Scientist: The target is a DUF3343 domain-containing protein from Vagococcus.

Target sequence: MDYLVAFNSTHQAMEVELWIKEAQLNARLIPTPESIAASCGLALKFNESSLASIVQHLRKNNQQVDMYQIVIDQQKLKTYVRCQMEGVLNE

Starting minibinder: GLSLKEIAAAIMAYVFGYPAGKSILEKYKKEGIDEEKIKEESIKFLEKYLKFYSEKEKEEKLEKFKKFFDEYLGGGFEEFLKKILN

Backbone model:
């Protein structure tokens, strides 16, 4: 399962990427998909292997972000489904 | 107003090739911003990022940073860099 975090500011996005590099996590900064509203234009894409570390970091630092699951349908189209950081860690 | 940290991050996004960086830079040029404070915040970001890049990549990023200073902040990047790094 792949995830995306849309940032509210460029500063927030760049600081999180620095932490990703320091922690050597498998995640990357991409342009925010156009279907996602209200973003600074940068988003972090990662998979389930990095999920716990990234969510713990964002919560520990009280980061206000919008989080999504990336869902691919039968026709190979990507849909971004909003989710809550609190619920993701309990699964 | 526009935050100094947000402007410095936009400069870094531009220097590191993210598509959103250029449009952010054009937006803040119109707001009359303290160039010395922007230079200071940008260098702090630059130092943290450069350690993750090869020497060739560092040279490319520094050249792009210098071009930004020359085009948008009145020049003086090399002089400023010497002051900060010494």
């Amino acid at each position: 399962m792949d995830y995306l975090v849309a940032f509210n500011s460029t500063h927030q996005a760049m600081e999180v990427e620095l932490w990703i590099k320091e922690a050597q996590l498998n995640a990357r900064l991409i342009p925010t998909p156009e279907s996602i509203a209200a973003s600074c234009g940068l988003a972090l894409k990662f998979n389930e292997s990095s999920l716990a570390s990234i969510v713990q970091h964002l919560r520990k630092n009280n980061q206000q972000v919008d989080m999504y699951q990336i869902v691919i349908d039968q026709q190979k189209l990507k849909t971004y489904v909003r989710c809550q950081m609190e619920g993701v860690l309990n699964e | 107003g526009l935050s100094l940290k947000e402007i410095a991050a936009a400069i870094m996004a531009y220097v590191f090739g993210y598509p959103a960086g250029k449009s952010i830079l054009e937006k803040y040029k119109k707001e009359g911003i303290d160039e010395e404070k922007i230079k200071e915040e940008s260098i702090k970001f630059l130092e943290k990022y450069l350690k993750f890049y090869s020497e060739k990549e560092k040279e490319e990023k520094l050249e792009k940073f210098k071009k930004f200073f020359d085009e948008y902040l009145g020049g003086g990047f090399e002089e400023f860099l010497k002051k900060i790094l010494n």

Colleague: Every structure and effect here is predicted, with no measurements behind it.

Scientist: Binder Tyr18, in a loop, rests against target Met14, Leu29 and Leu42 and hydrogen-bonds to Glu17. Would Y18M be a step backward?

Colleague: Yes, predicted binding worsens, and no reliable bound structure emerges. Methionine keeps the hydrophobicity, so the missing ring or hydroxyl probably matters.

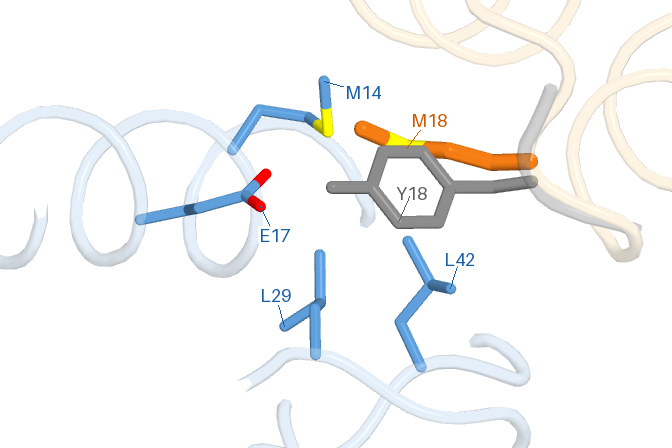
Y18M, overlaid on the earlier pose, near target Met14, Glu17, Leu29 and Leu42, with the old side chain gray, the new orange and the target blue. Throughout, dashed lines are the polar contacts of just the one model drawn; the discussion ignores those that don't recur across predictions.

Scientist: Binder Phe52, on helix 3, lies against target Lys21 and Glu22. Should F52N go into the affinity-maturation round?

Colleague: No; it seems to undermine predicted binding, and the pose becomes uncertain. Small, polar asparagine probably cannot cover the carbon stems of those charged residues as a ring does.

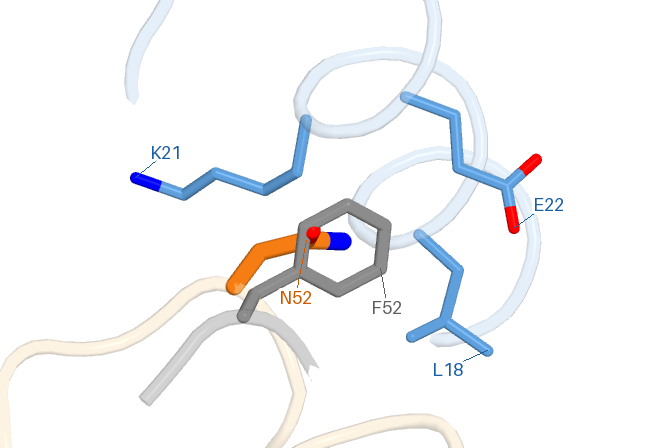
F52N beside target Leu18, Lys21 and Glu22.

Scientist: Binder Glu6, on helix 1, touches target Ser9 and hydrogen-bonds to Thr10 and the backbone of Thr10 and His11. Is E6V worse at binding than the incumbent, our best design so far?

Colleague: Yes, it is predicted to be worse, with no dependable placement. Valine's side chain cannot hydrogen-bond, so an anchor is presumably lost.

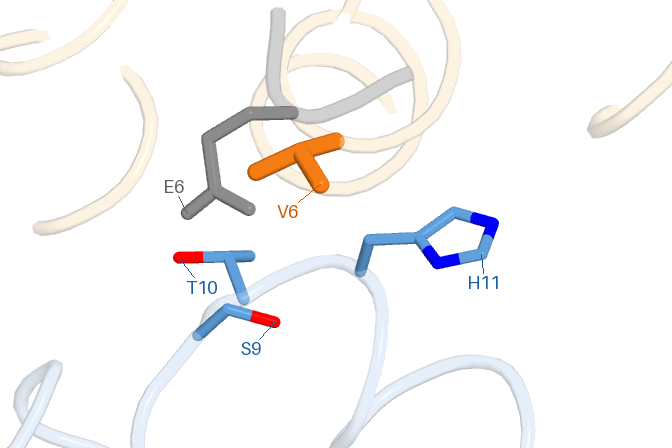
E6V, overlaid on the earlier pose, near target Ser9, Thr10 and His11.

Scientist: Binder Tyr49, on helix 3, contacts target Met14, Leu18 and Lys21, hydrogen-bonding to Glu17 and the Met14 backbone. Does Y49D bind less well?

Colleague: Yes, less well in the prediction, which finds no convincing pose. Aspartate likely falls short of those partners and brings negative charge toward target Glu17.

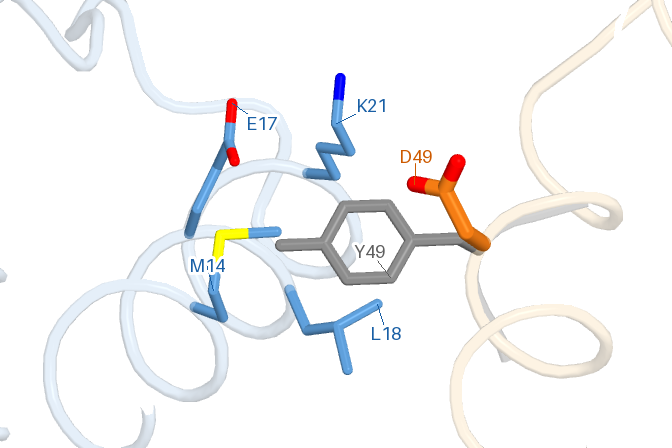
Y49D, overlaid on the earlier pose, near target Met14, Glu17, Leu18 and Lys21.

Scientist: Binder Ala10, on helix 1, only grazes target Thr10. Does A10R push affinity up or down?

Colleague: Up, by prediction, so it becomes the incumbent. Arginine settles against target Thr10, though binder Tyr18 loses touch with Leu42. The longer side chain probably supplies contact that alanine cannot reach.

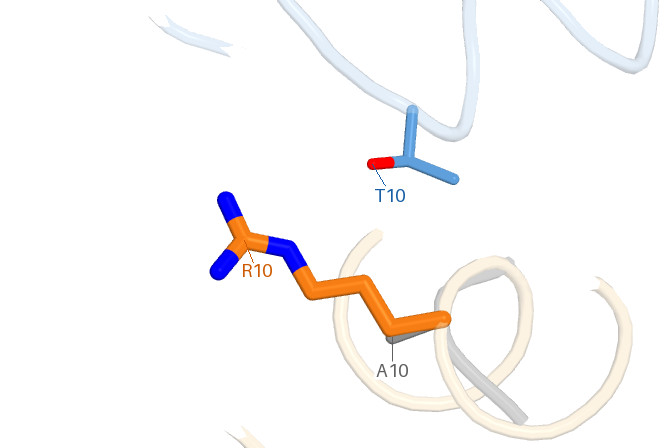
A10R beside target Thr10.

Scientist: Binder Ala13, also on helix 1, brushes target Thr10 and Met14. Can A13V out-bind the incumbent?

Colleague: No, it is predicted to fall far short, with no trustworthy pose. Space may be tight here, and branched valine also suits helices less than alanine.

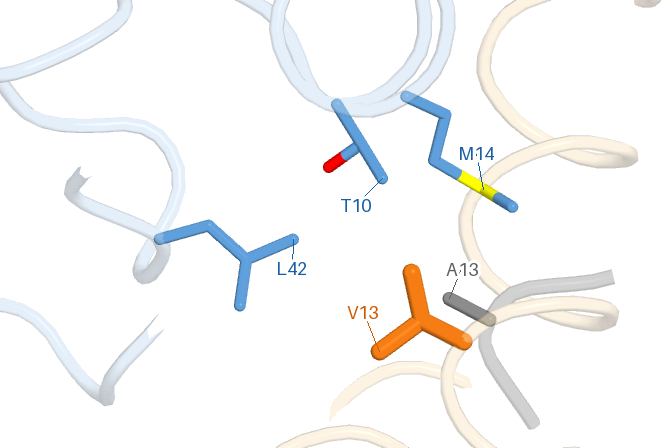
A13V near target Thr10, Met14 and Leu42.

Scientist: Back to binder Phe52, against target Lys21 and Glu22. Would F52E be a step backward?

Colleague: Yes, predicted binding worsens greatly, and the pose is unresolved. Like asparagine, glutamate gives up the ring's broad surface, and it may also repel target Glu22.

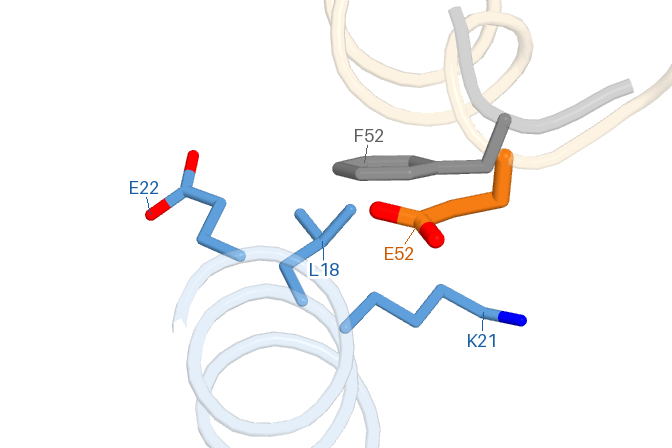
F52E, overlaid on the earlier pose, near target Leu18, Lys21 and Glu22.

Scientist: Should A13M go into the maturation round, given binder Ala13's light touch on target Thr10 and Met14?

Colleague: No; it is expected to undermine binding. Methionine contacts target Thr10, Met14 and Leu42, but binder Tyr18 comes away from Met14. Extra bulk seems to crowd a useful neighbour.

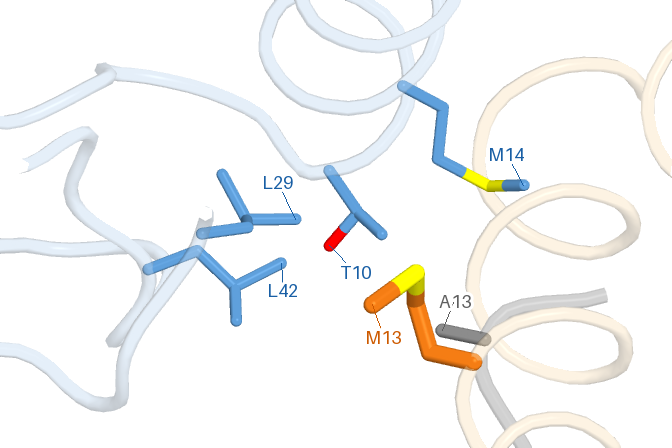
A13M among target Thr10, Met14, Leu29 and Leu42.

Scientist: Binder Ala9, on helix 1, sits against target Thr10 and His11. Is A9H worse at binding than the incumbent?

Colleague: Yes, far worse as modelled, and no clear pose survives. The helix probably approaches too closely here to admit a ring.

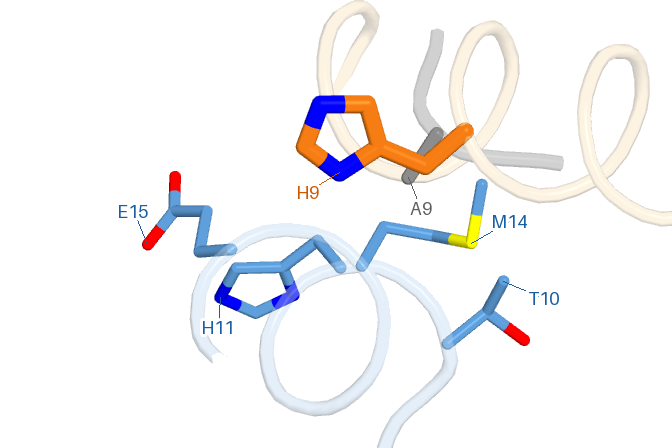
A9H near target Thr10, His11, Met14 and Glu15.

Scientist: Binder Lys5, on the same helix, leans on target His11. Does K5I bind less well?

Colleague: Yes, much less well by prediction, without a credible pose. Shorter, branched isoleucine may lack the reach and flexibility to lie along the histidine.

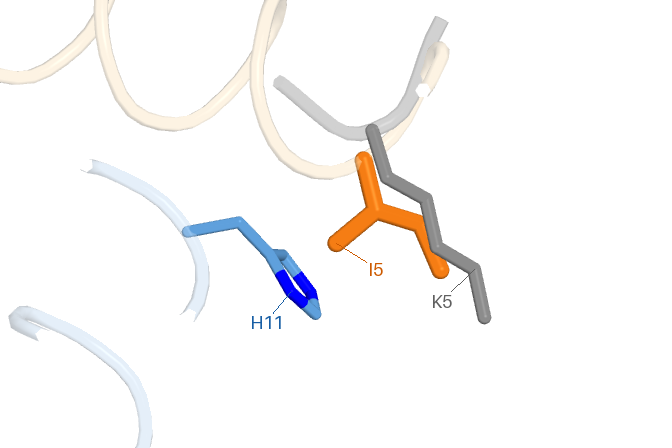
K5I, overlaid on the earlier pose, beside target His11.

Scientist: Binder Lys61, on helix 4, makes no lasting target contact. Does K61L push affinity up or down?

Colleague: Predicted affinity goes up, and this variant is the new incumbent. Leucine makes no lasting contact either. Elsewhere, binder Phe16 meets target Met14 and Tyr18 regains Leu42, while Tyr18 stops pressing on Met14 and Glu17, and Pro19 leaves target Pro31. These shifts don't clearly explain the gain; leucine might steady the binder's fold.

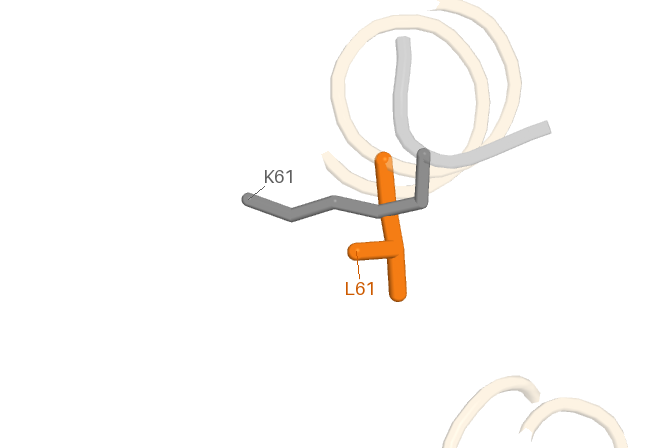
K61L, with no target residue close enough to draw.

Scientist: Binder Phe16, on helix 1, now touches target Met14. Can F16R out-bind the incumbent?

Colleague: Yes, the prediction says it can, and it takes over as incumbent. Arginine keeps the Met14 contact and forms a salt bridge with target Glu17, while binder Pro19 returns to Pro31. The charge pair plausibly outweighs the nearby like charge of target Lys21.

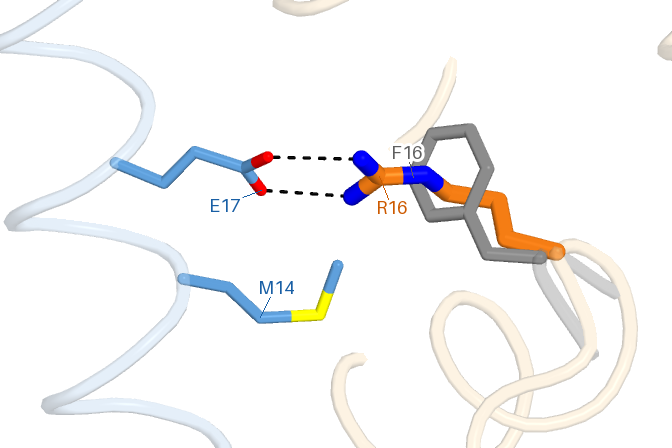
F16R beside target Met14 and Glu17.

Scientist: Binder Ala13 now rests on target Met14. Would A13Y be a step backward?

Colleague: Yes, computed binding worsens. The new tyrosine reaches target Leu42, but binder Tyr18 loses its contacts with Leu29 and Leu42, including a hydrogen bond to the Leu29 backbone. As with valine and methionine, there seems to be too little room.

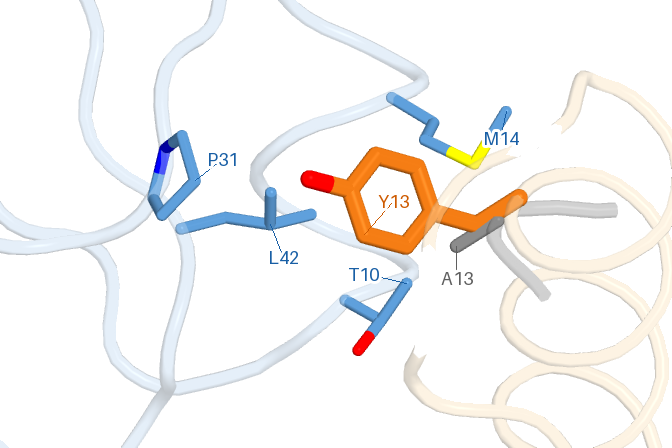
A13Y among target Thr10, Met14, Pro31 and Leu42.

Scientist: Binder Phe45, on helix 3, covers target His11 and Met14. Should F45I go into the maturation round?

Colleague: Optional; predicted binding seems about the same, so the incumbent stays. Isoleucine only skims target Met14, and binder Arg16 loses its contact there. The contacts don't explain why this costs so little.

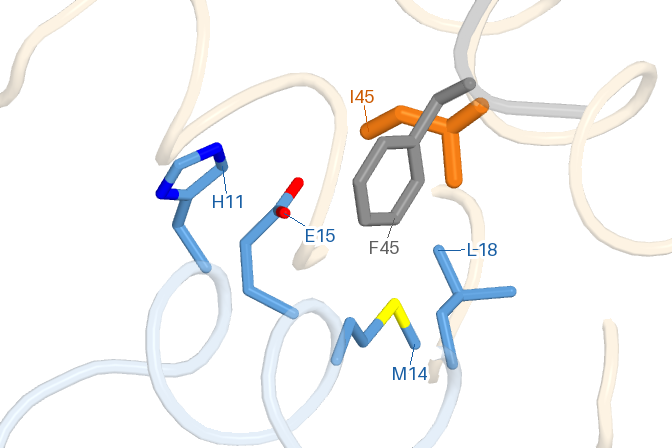
F45I near target His11, Met14, Glu15 and Leu18.

Scientist: Binder Glu6 still touches target Ser9 and hydrogen-bonds to Thr10 and His11. Is E6T worse at binding than the incumbent?

Colleague: Yes, it is computed to be worse. Threonine just brushes target His11 and the hydrogen bonds vanish. Together with valine, this suggests the site needs glutamate's reach and carboxylate; a hydroxyl alone is not enough.

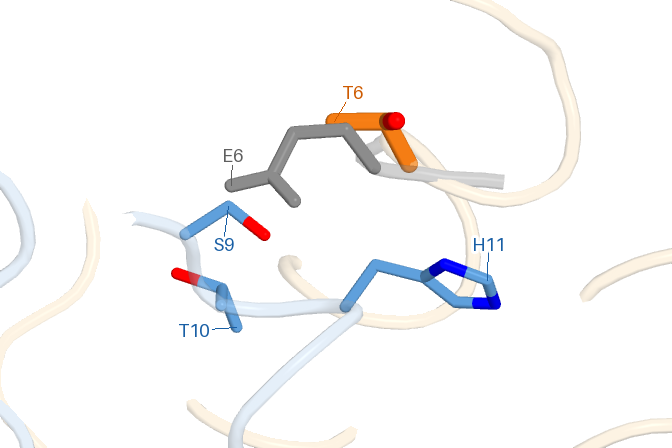
E6T near target Ser9, Thr10 and His11.

Scientist: Binder Lys5 still leans on target His11. Does K5M bind less well?

Colleague: No, about as well in the prediction, and the incumbent stays. Methionine keeps the His11 contact, though binder Tyr49 stops pressing on target Met14. Set beside isoleucine, tried on an earlier design, this suggests a long, unbranched chain matters more than charge.

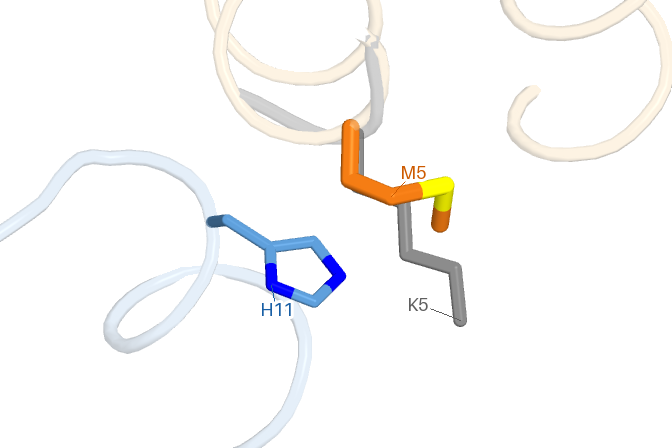
K5M beside target His11.

Scientist: Which design comes out best overall?

Colleague: The one carrying A10R, K61L and F16R. It is predicted to bind far better than the start, with a confidently modelled interface.

Final design: GLSLKEIAARIMAYVRGYPAGKSILEKYKKEGIDEEKIKEESIKFLEKYLKFYSEKEKEELLEKFKKFFDEYLGGGFEEFLKKILN

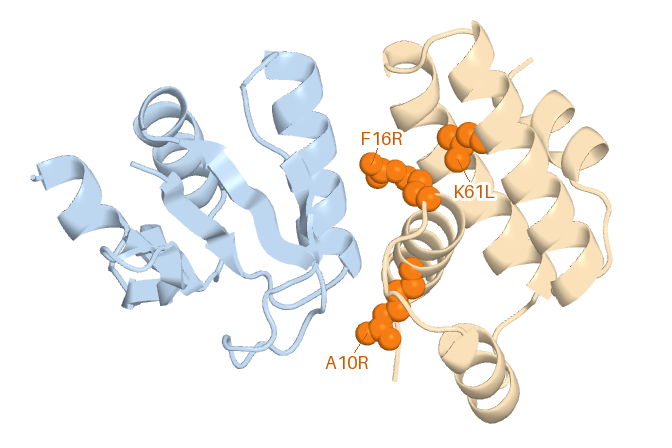
The final complex, with the target pale blue, the binder pale orange and the side chains that differ from the start as orange spheres.

Scientist: What does this target want from a binder?

Colleague: The predictions favor covering the target helix from Thr10 to Glu22 with binder helices 1 and 3. On helix 1, they favor a long, unbranched side chain at 5, glutamate at 6 for hydrogen bonds to target Thr10 and His11, small alanines at 9 and 13, and arginines at 10 and 16, the latter pairing with target Glu17.

Aromatic rings are favored at binder positions 18, 49 and 52: Tyr18 against target Leu29 and Leu42, and Tyr49 and Phe52 along the target helix. Binder Lys48 and Lys51 form modelled salt bridges with target Glu15 and Glu22, though neither is tested by a change. Position 45 tolerates isoleucine, and leucine is favored at 61, away from the interface.

The predictions argue against bulk at binder positions 9 and 13, short branched residues at 5 and 6, and small polar or acidic replacements for the rings at 49 and 52.